Tuning a Helical Minibinder Against Dirigent Protein 4

Our starting design is a 91-residue minibinder that rests its first and third helices against Dirigent protein 4, a protein from rosid plants. Every structure and binding outcome here is computed, and none has been checked by experiment.

Target sequence: MGKNLGLVVSFYLCITFALGEYFSETRPITPKQLVVTNLHFFFHDTLTAPNPSAILIAKPTHTRGDNDSSPSPFGSLFALDDPLTVGPDPKSEKIGNARGMYVSSGKHVPTLTMYVDFGFTSGKFNGSSIAVFSRNTITEKEREVAVVGGRGRFRMARGVAQLNTYYVNLTNGDAIVEYNVTLYHY

Starting design: GKRRITDDPAEVFDFNFALMDLLLDAYGHAFAYSAIEDDDERRRKARAVLRGFQDELADFEEMAEGIDDPHIASLLEEMRGLVAKLASLAR

This is the structural model for those sequences.
């Protein structure tokens, strides 16, 4: 009787998991080797016609009059779908896209707060991405942004990206930024 | 004068980053000083840095003399604009 009841209860528990009817499940993990991956690419943010890769989606309602000529005044919010390439030339090999948003968040120091997914479309990381949520003070030499996660091959990733601006047009906002990324993941 | 760079791609690449660093430094100063409401303070701060940026711009222009690179040309034009802006704030 007790042996048969144990088998019946186990069977019902298997059925509920198969139907997806559970709140949570916890089990021990097998340790995995942590690895480091280094990525290098150029990020191209284009605000100009005819084919912008970044679009203003919200404007500030309280601006200083003497700063309203900036392409990204304090408080402005942009959506982006920016190509990633192997070299600074926009025609060099494309290896992915950065998709997300940034807000001009520096009242006294030009600063962008980025919320951006960097997705890769070629090579062994095709279909994987890394997530950046970080302050980017664009006037700092050799500035960094935090990698706070990833998808696919970069699931559970942590890391840092070192940014170096290759080109910016301060009148129209077009920019090319070199990324050197160090990722810790499994 | 400053030593001119050559058309070696590695020298052009490194020069482009160095010029970009100068441009962003000037931009940061112009951005910050444009926000200063007190006219005397704004003028004083702009005057304190203007000569340095004028001298550095002149050096970079001399080093790039004869180099035909559209990014360098664009950055030099932008830098001239920033120096002019700082001069305006200094008046």
């Amino acid at each position: 009787m007790g042996k048969n009841l144990g088998l019946v209860v186990s069977f019902y528990l298997c059925i509920t998991f198969a139907l997806g009817e559970y709140f949570s499940e916890t089990r021990p993990i097998t340790p995995k080797q942590l690895v480091v991956t280094n990525l290098h690419f150029f990020f191209h943010d284009t605000l100009t016609a005819p084919n912008p890769s970044a679009i203003l989606i919200a404007k500030p309602t309280h601006t200083r009059g003497d700063n309203d000529s900036s392409p990204s005044p304090f408080g402005s919010l942009f959506a982006l779908d920016d190509p990633l390439t192997v070299g600074p030339d926009p025609k060099s090999e494309k290896i992915g896209n950065a998709r997300g948003m940034y807000v001009s968040s520096g009242k006294h120091v030009p600063t962008l707060t980025m919320y951006v997914d960097f997705g890769f479309t070629s090579g062994k990381f095709n279909g994987s991405s890394i997530a950046v949520f970080s302050r980017n003070t664009i006037t700092e030499k050799e500035r960094e942004v935090a990698v706070v996660g990833g998808r696919g091959r970069f699931r559970m990733a942590r890391g840092v990206a070192q940014l170096n601006t290759y080109y910016v047009n301060l009148t129209n906002g077009d920019a090319i930024v070199e990324y050197n990324v160090t990722l810790y993941h499994y | 004068g400053k030593r001119r760079i050559t058309d070696d791609p590695a020298e052009v690449f490194d020069f482009n980053f160095a010029l970009m660093d100068l441009l962003l430094d000037a931009y940061g100063h112009a951005f910050a000083y444009s926000a200063i409401e007190d006219d005397d303070e704004r003028r004083r701060k702009a005057r304190a840095v203007l000569r340095g940026f004028q001298d550095e711009l002149a050096d970079f222009e001399e080093m790039a003399e004869g180099i035909d690179d559209p990014h360098i040309a664009s950055l030099l034009e932008e830098m001239r604009g920033l120096v002019a802006k700082l001069a305006s704030l200094a008046r």

The binder's first helix lays Phe13, Asn16, Phe17 and Met20 along the target strand that includes Asn164 through Asn169. Farther along that helix, Tyr27 and Phe31 reach the target loop around Pro110. From the third helix, His71, Ser74, Leu75, Glu78 and Leu82 meet the target between Tyr167 and Leu170.

Does Phe17Arg raise, lower or preserve predicted binding? The binder's Phe17 lies against target Asn164, Thr165, Tyr166 and Glu178. The prediction is that it raises it. Arginine keeps the contact with Asn164 and forms a salt bridge with Glu178, so a positive charge probably suits this acidic neighbor better than an aromatic ring does. We carry Phe17Arg forward.

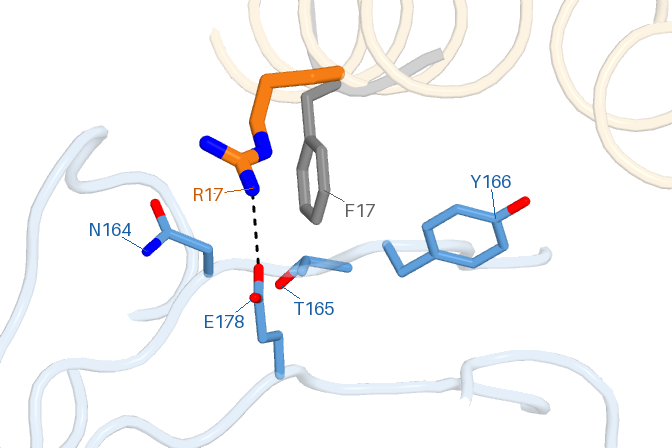
Phe17Arg is shown with the old side chain in gray, the new one in orange, and target Asn164, Thr165, Tyr166 and Glu178 in blue. These views use one predicted model apiece and draw its polar contacts as dashes; the text counts only contacts that most of the models share.

Is Met20Phe worth synthesizing if we want tighter binding? The binder's Met20 rests on the target strand from Thr165 to Val168. No, it is predicted to bind far worse. No reliable bound arrangement emerges, perhaps because a rigid ring cannot fit where a flexible methionine could bend.

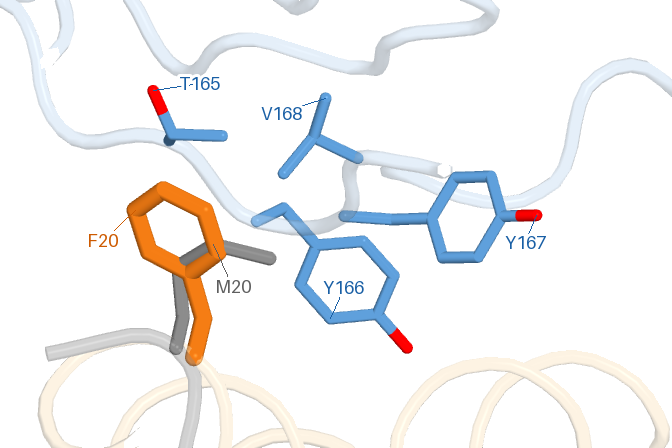
Met20Phe is shown beside target Thr165, Tyr166, Tyr167 and Val168.

Does Glu78Asn outperform the best design so far? On the third helix, Glu78 touches target Asn169 and Leu170, with hydrogen bonds to Thr171 and the Leu170 backbone. No, the two are predicted to perform alike. Asparagine retains the Asn169 contact and the backbone bond, suggesting that the negative charge is dispensable. We keep glutamate.

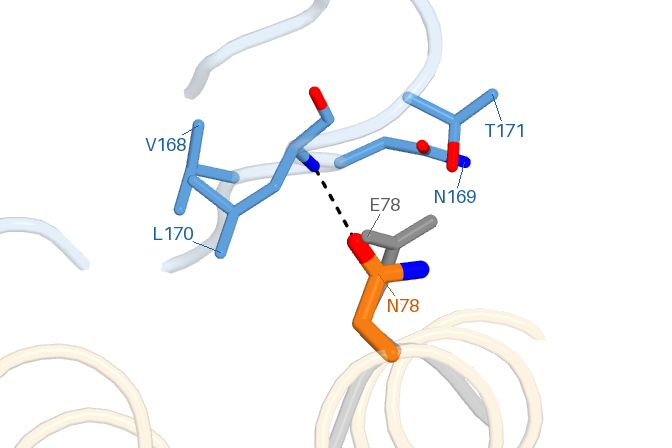
Glu78Asn is shown with target Asn169, Leu170 and Thr171.

What does Glu78Arg, which replaces that same hydrogen-bonding glutamate, do to binding? It lowers predicted binding sharply, and the binder cannot be placed with confidence. A long, positively charged side chain may be hard to accommodate here, though we cannot separate size from charge.

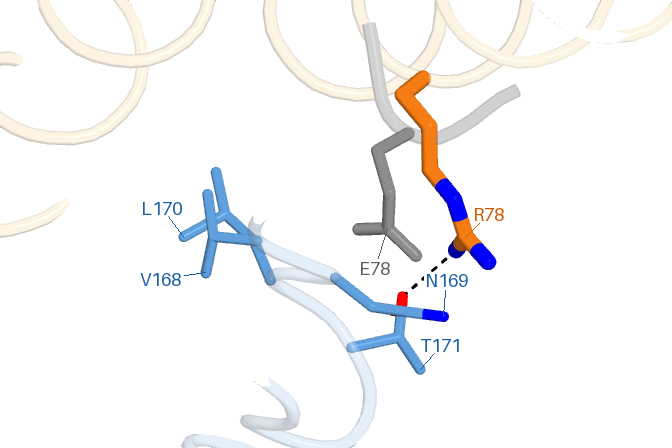
Glu78Arg appears alongside target Val168 through Thr171.

Would Asp21Ala be worth making? Asp21, on the first helix, lies against target Lys141. No, it is expected to bind worse. Alanine still touches the lysine, while binder Leu82 loses contact with target Leu170. A plausible cost is the removal of a negative charge beside a positive one.

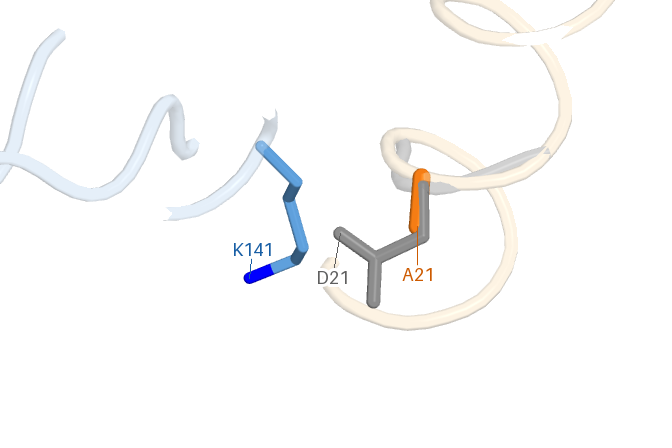
Asp21Ala is shown next to target Lys141.

Can Phe31Tyr beat the best design so far? The binder's Phe31 covers the target loop from Lys107 to Pro110. No, modelled binding is about the same. Tyrosine hydrogen-bonds to the target's Gly106 backbone and still covers His108 through Pro110. Elsewhere, binder Asp21 gains a salt bridge with target Lys141, while binder Phe13 leaves target Phe42. Gains and losses may cancel, and phenylalanine stays.

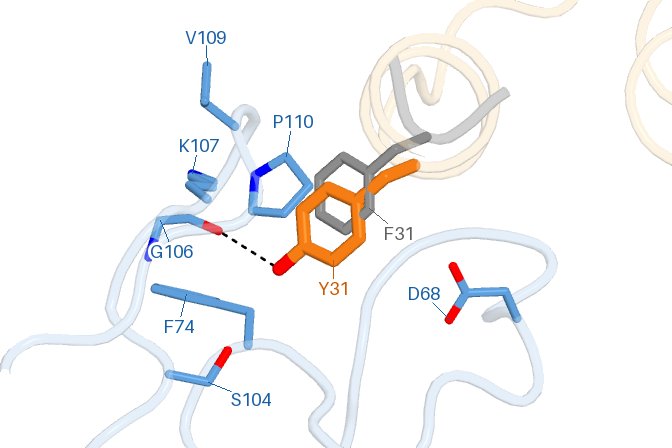
Phe31Tyr is shown among target residues including Gly106, Lys107, Val109 and Pro110.

Will Tyr27His strengthen binding, weaken it or leave it alone? Tyr27, on the first helix, spans target Pro110 and Leu170. Predicted binding is preserved. The smaller histidine reaches only Leu170, and binder Phe31 loses target Val109. Those lost loop contacts seem to matter little, but with no gain we retain tyrosine.

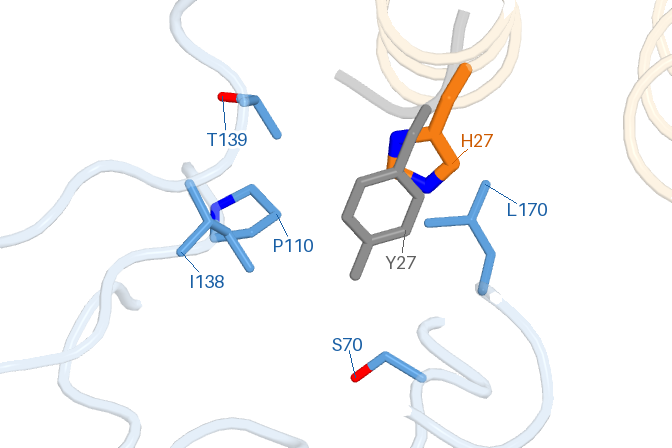
Tyr27His is shown with target Ser70, Pro110, Ile138, Thr139 and Leu170.

Should we synthesize Leu24Ala for tighter binding? Leu24, on the first helix, only grazes target Ile138, Thr139, Thr165 and Val168. No, the prediction is far worse, with no dependable complex to inspect. Such light contacts hardly explain so large a loss. Leucine may shield a partly hydrophobic patch from water or help support the binder's own fold.

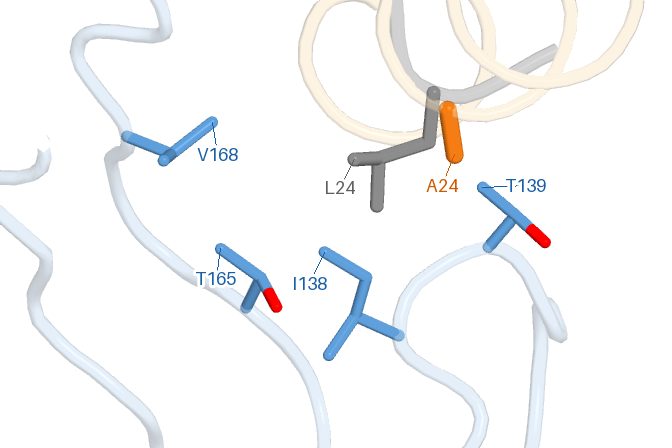
Leu24Ala is laid onto the earlier design's pose, near target Ile138, Thr139, Thr165 and Val168.

Does Glu78Met do better than the best design so far? It replaces the glutamate that bonds to target Thr171 and the Leu170 backbone. No, their computed binding is similar. Methionine gives up those bonds and lies along target Tyr167 through Leu170, so broader packing apparently makes up for them. Glutamate stays.

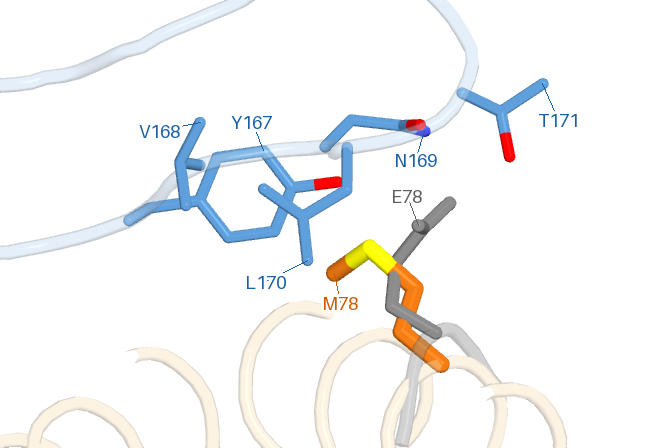
Glu78Met is shown against target Tyr167 through Thr171.

Does Ala32Ser raise, lower or preserve binding? Ala32, on the first helix, just brushes target His108. It is predicted to preserve it. Serine likewise only skims the histidine, which may be why it matters little. New hydrogen bonds from binder Asn16 to the target's Tyr166 backbone and from binder Glu78 to target Asn169 bring no clear benefit, and we keep alanine.

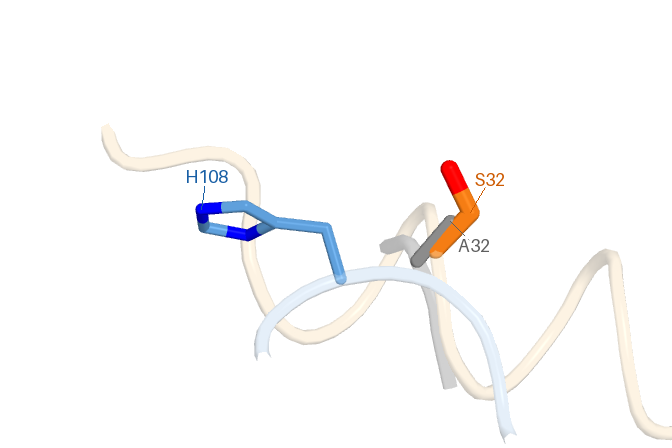
Ala32Ser is shown near target His108.

Is Leu23Met a variant worth making? The first helix's Leu23 leans on target Leu170. Probably not, since predicted binding looks unchanged. Methionine supplies a similar hydrophobic contact, which likely suffices. Binder Asn16 gains a bond to the target's Tyr166 backbone, while binder Ser74 and Leu75 let go of target Tyr167.

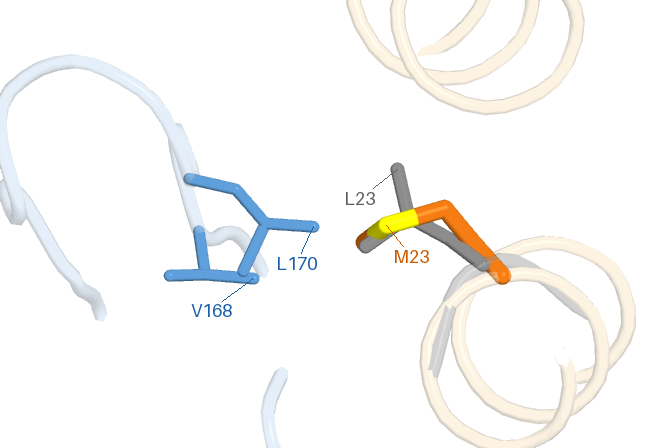
Leu23Met is shown with target Val168 and Leu170.

Does Leu24Asn improve on the best design so far? Recall that this leucine sits lightly against target Ile138, Thr139, Thr165 and Val168. No, it is predicted to underperform badly, and its placement is uncertain. Asparagine is near leucine in size but polar, so together with the alanine round it suggests that this position needs hydrophobic bulk.

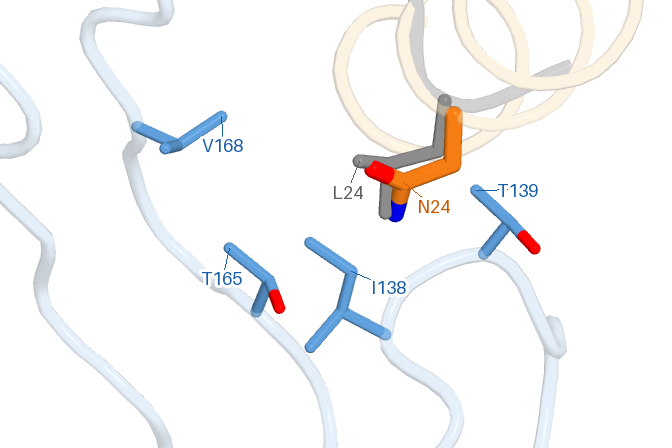
Leu24Asn is overlaid on the earlier design's pose, with target Ile138, Thr139, Thr165 and Val168.

Which way, if any, does Met20Trp move binding? The methionine it replaces lies across target Thr165 through Val168. Predicted binding falls steeply, again without a trustworthy bound structure. As with phenylalanine, the likely trouble is a bulky ring where the helix runs close to the strand.

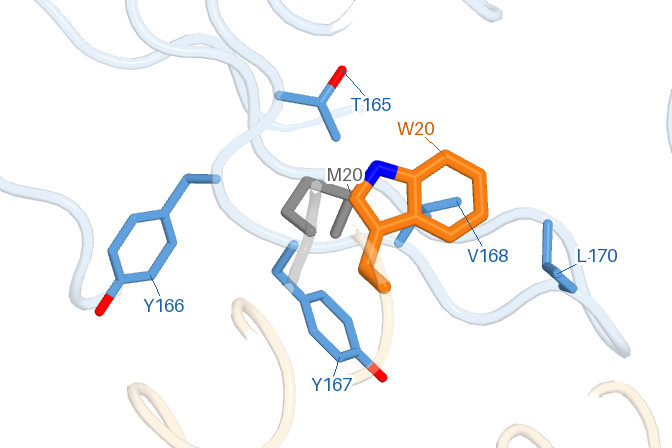
Met20Trp is shown beside target Thr165 through Val168 and Leu170.

Would Leu23Lys repay synthesis? It puts a charged residue where leucine meets target Leu170. Probably not, as modelled binding hardly changes. Lysine still touches Leu170, presumably through its hydrocarbon stem, and hydrogen-bonds to the target's Val168 backbone. Binder Leu24 also reaches target Lys141. These gains may offset contacts that binder Tyr27 and Phe31 lose on the target's Pro110 loop.

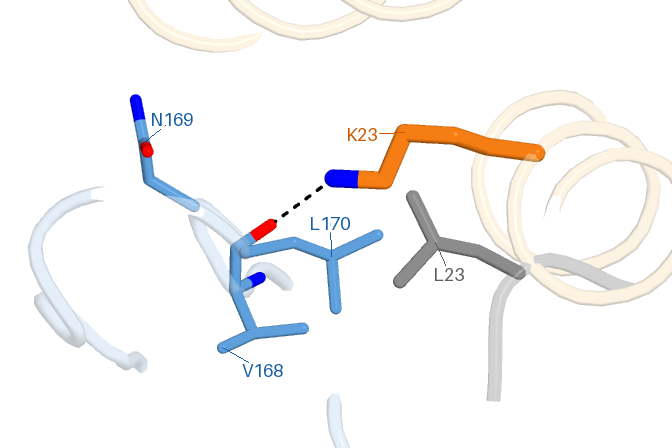
Leu23Lys is shown with target Val168, Asn169 and Leu170.

Does His71Leu outperform the best design so far? His71, on the third helix, sits against target Tyr166 and Tyr167. Yes, it is predicted to bind better. Leucine touches the same tyrosines, and a nonpolar side chain may suit their rings better. The contacts alone do not explain the gain, since binder Phe13 loses target Phe42 and Tyr166, and binder Asn16 also loses Tyr166. We carry His71Leu forward with Phe17Arg.

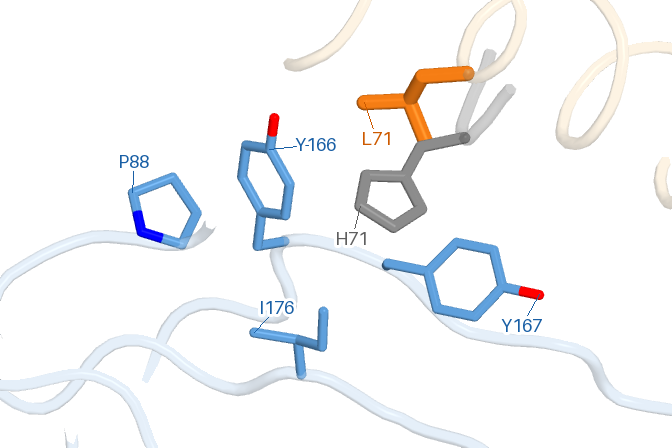
His71Leu is shown with target Pro88, Tyr166, Tyr167 and Ile176.

Does Met20Ser raise, lower or preserve binding? In the best design so far, Met20 touches target Thr165, Tyr167 and Val168. It raises predicted binding greatly. Serine touches Thr165 and hydrogen-bonds to the target's Tyr166 backbone. Binder Phe13 now settles against target Phe42, Pro88 and Tyr166, although binder Leu71 and Leu82 lose target Tyr166 and Leu170, respectively. A small polar residue probably lets the helix sit snugly on the strand, which would also explain why both aromatic rings fare poorly. We adopt Met20Ser.

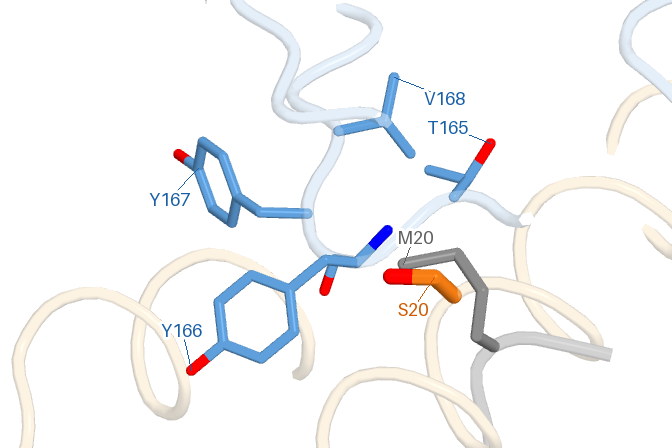
Met20Ser is shown against target Thr165, Tyr166, Tyr167 and Val168.

Is Phe13Glu worth synthesizing for tighter binding? On the first helix, Phe13 nestles among target Phe42, Pro88 and Tyr166. No, it is expected to bind worse. Glutamate keeps Pro88 and Tyr166 but loses Phe42, and binder Arg17 loses its hold on target Asn164 and Tyr166. A charged group is probably a poor match for this cluster of rings.

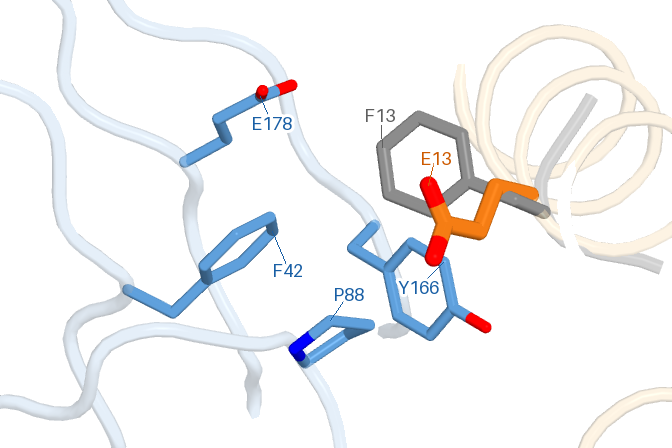
Phe13Glu is shown with target Phe42, Pro88, Tyr166 and Glu178.

The best design overall is Phe17Arg + Met20Ser + His71Leu. It is predicted to bind far better than the starting design, with a confidently modelled interface.

Final design: GKRRITDDPAEVFDFNRALSDLLLDAYGHAFAYSAIEDDDERRRKARAVLRGFQDELADFEEMAEGIDDPLIASLLEEMRGLVAKLASLAR

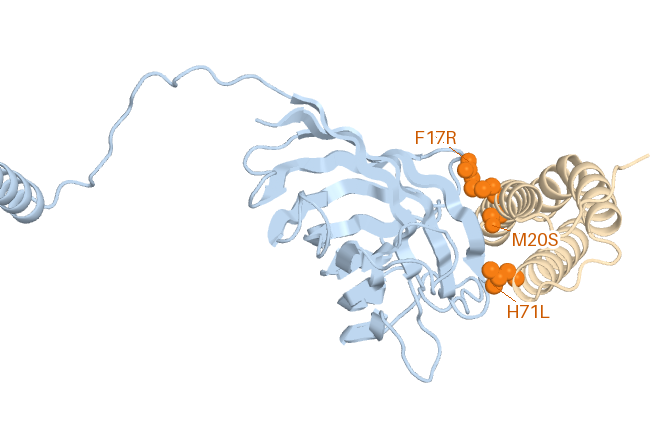
The whole final complex is shown with the target in pale blue, the binder in pale orange, and the side chains that differ from the start as orange spheres.

What, then, does this target want from a binder? The predictions favor a helix seated along the target's Asn164 to Asn169 strand, with a small hydrogen-bonding serine at binder position 20. Around it they favor phenylalanine at 13 for the target's Phe42, Pro88 and Tyr166 cluster, arginine at 17 to pair with target Glu178, aspartate at 21 beside target Lys141, and leucine at 24 over target Ile138, Thr165 and Val168. On the third helix, they prefer a nonpolar leucine at 71 against target Tyr167.

Binder positions 23, 27, 31 and 32 tolerate the mutations tried, and 78 accepts glutamate, asparagine or methionine. The predictions argue against aromatic bulk at 20, a small or polar residue at 24, arginine at 78, glutamate at 13 and alanine at 21.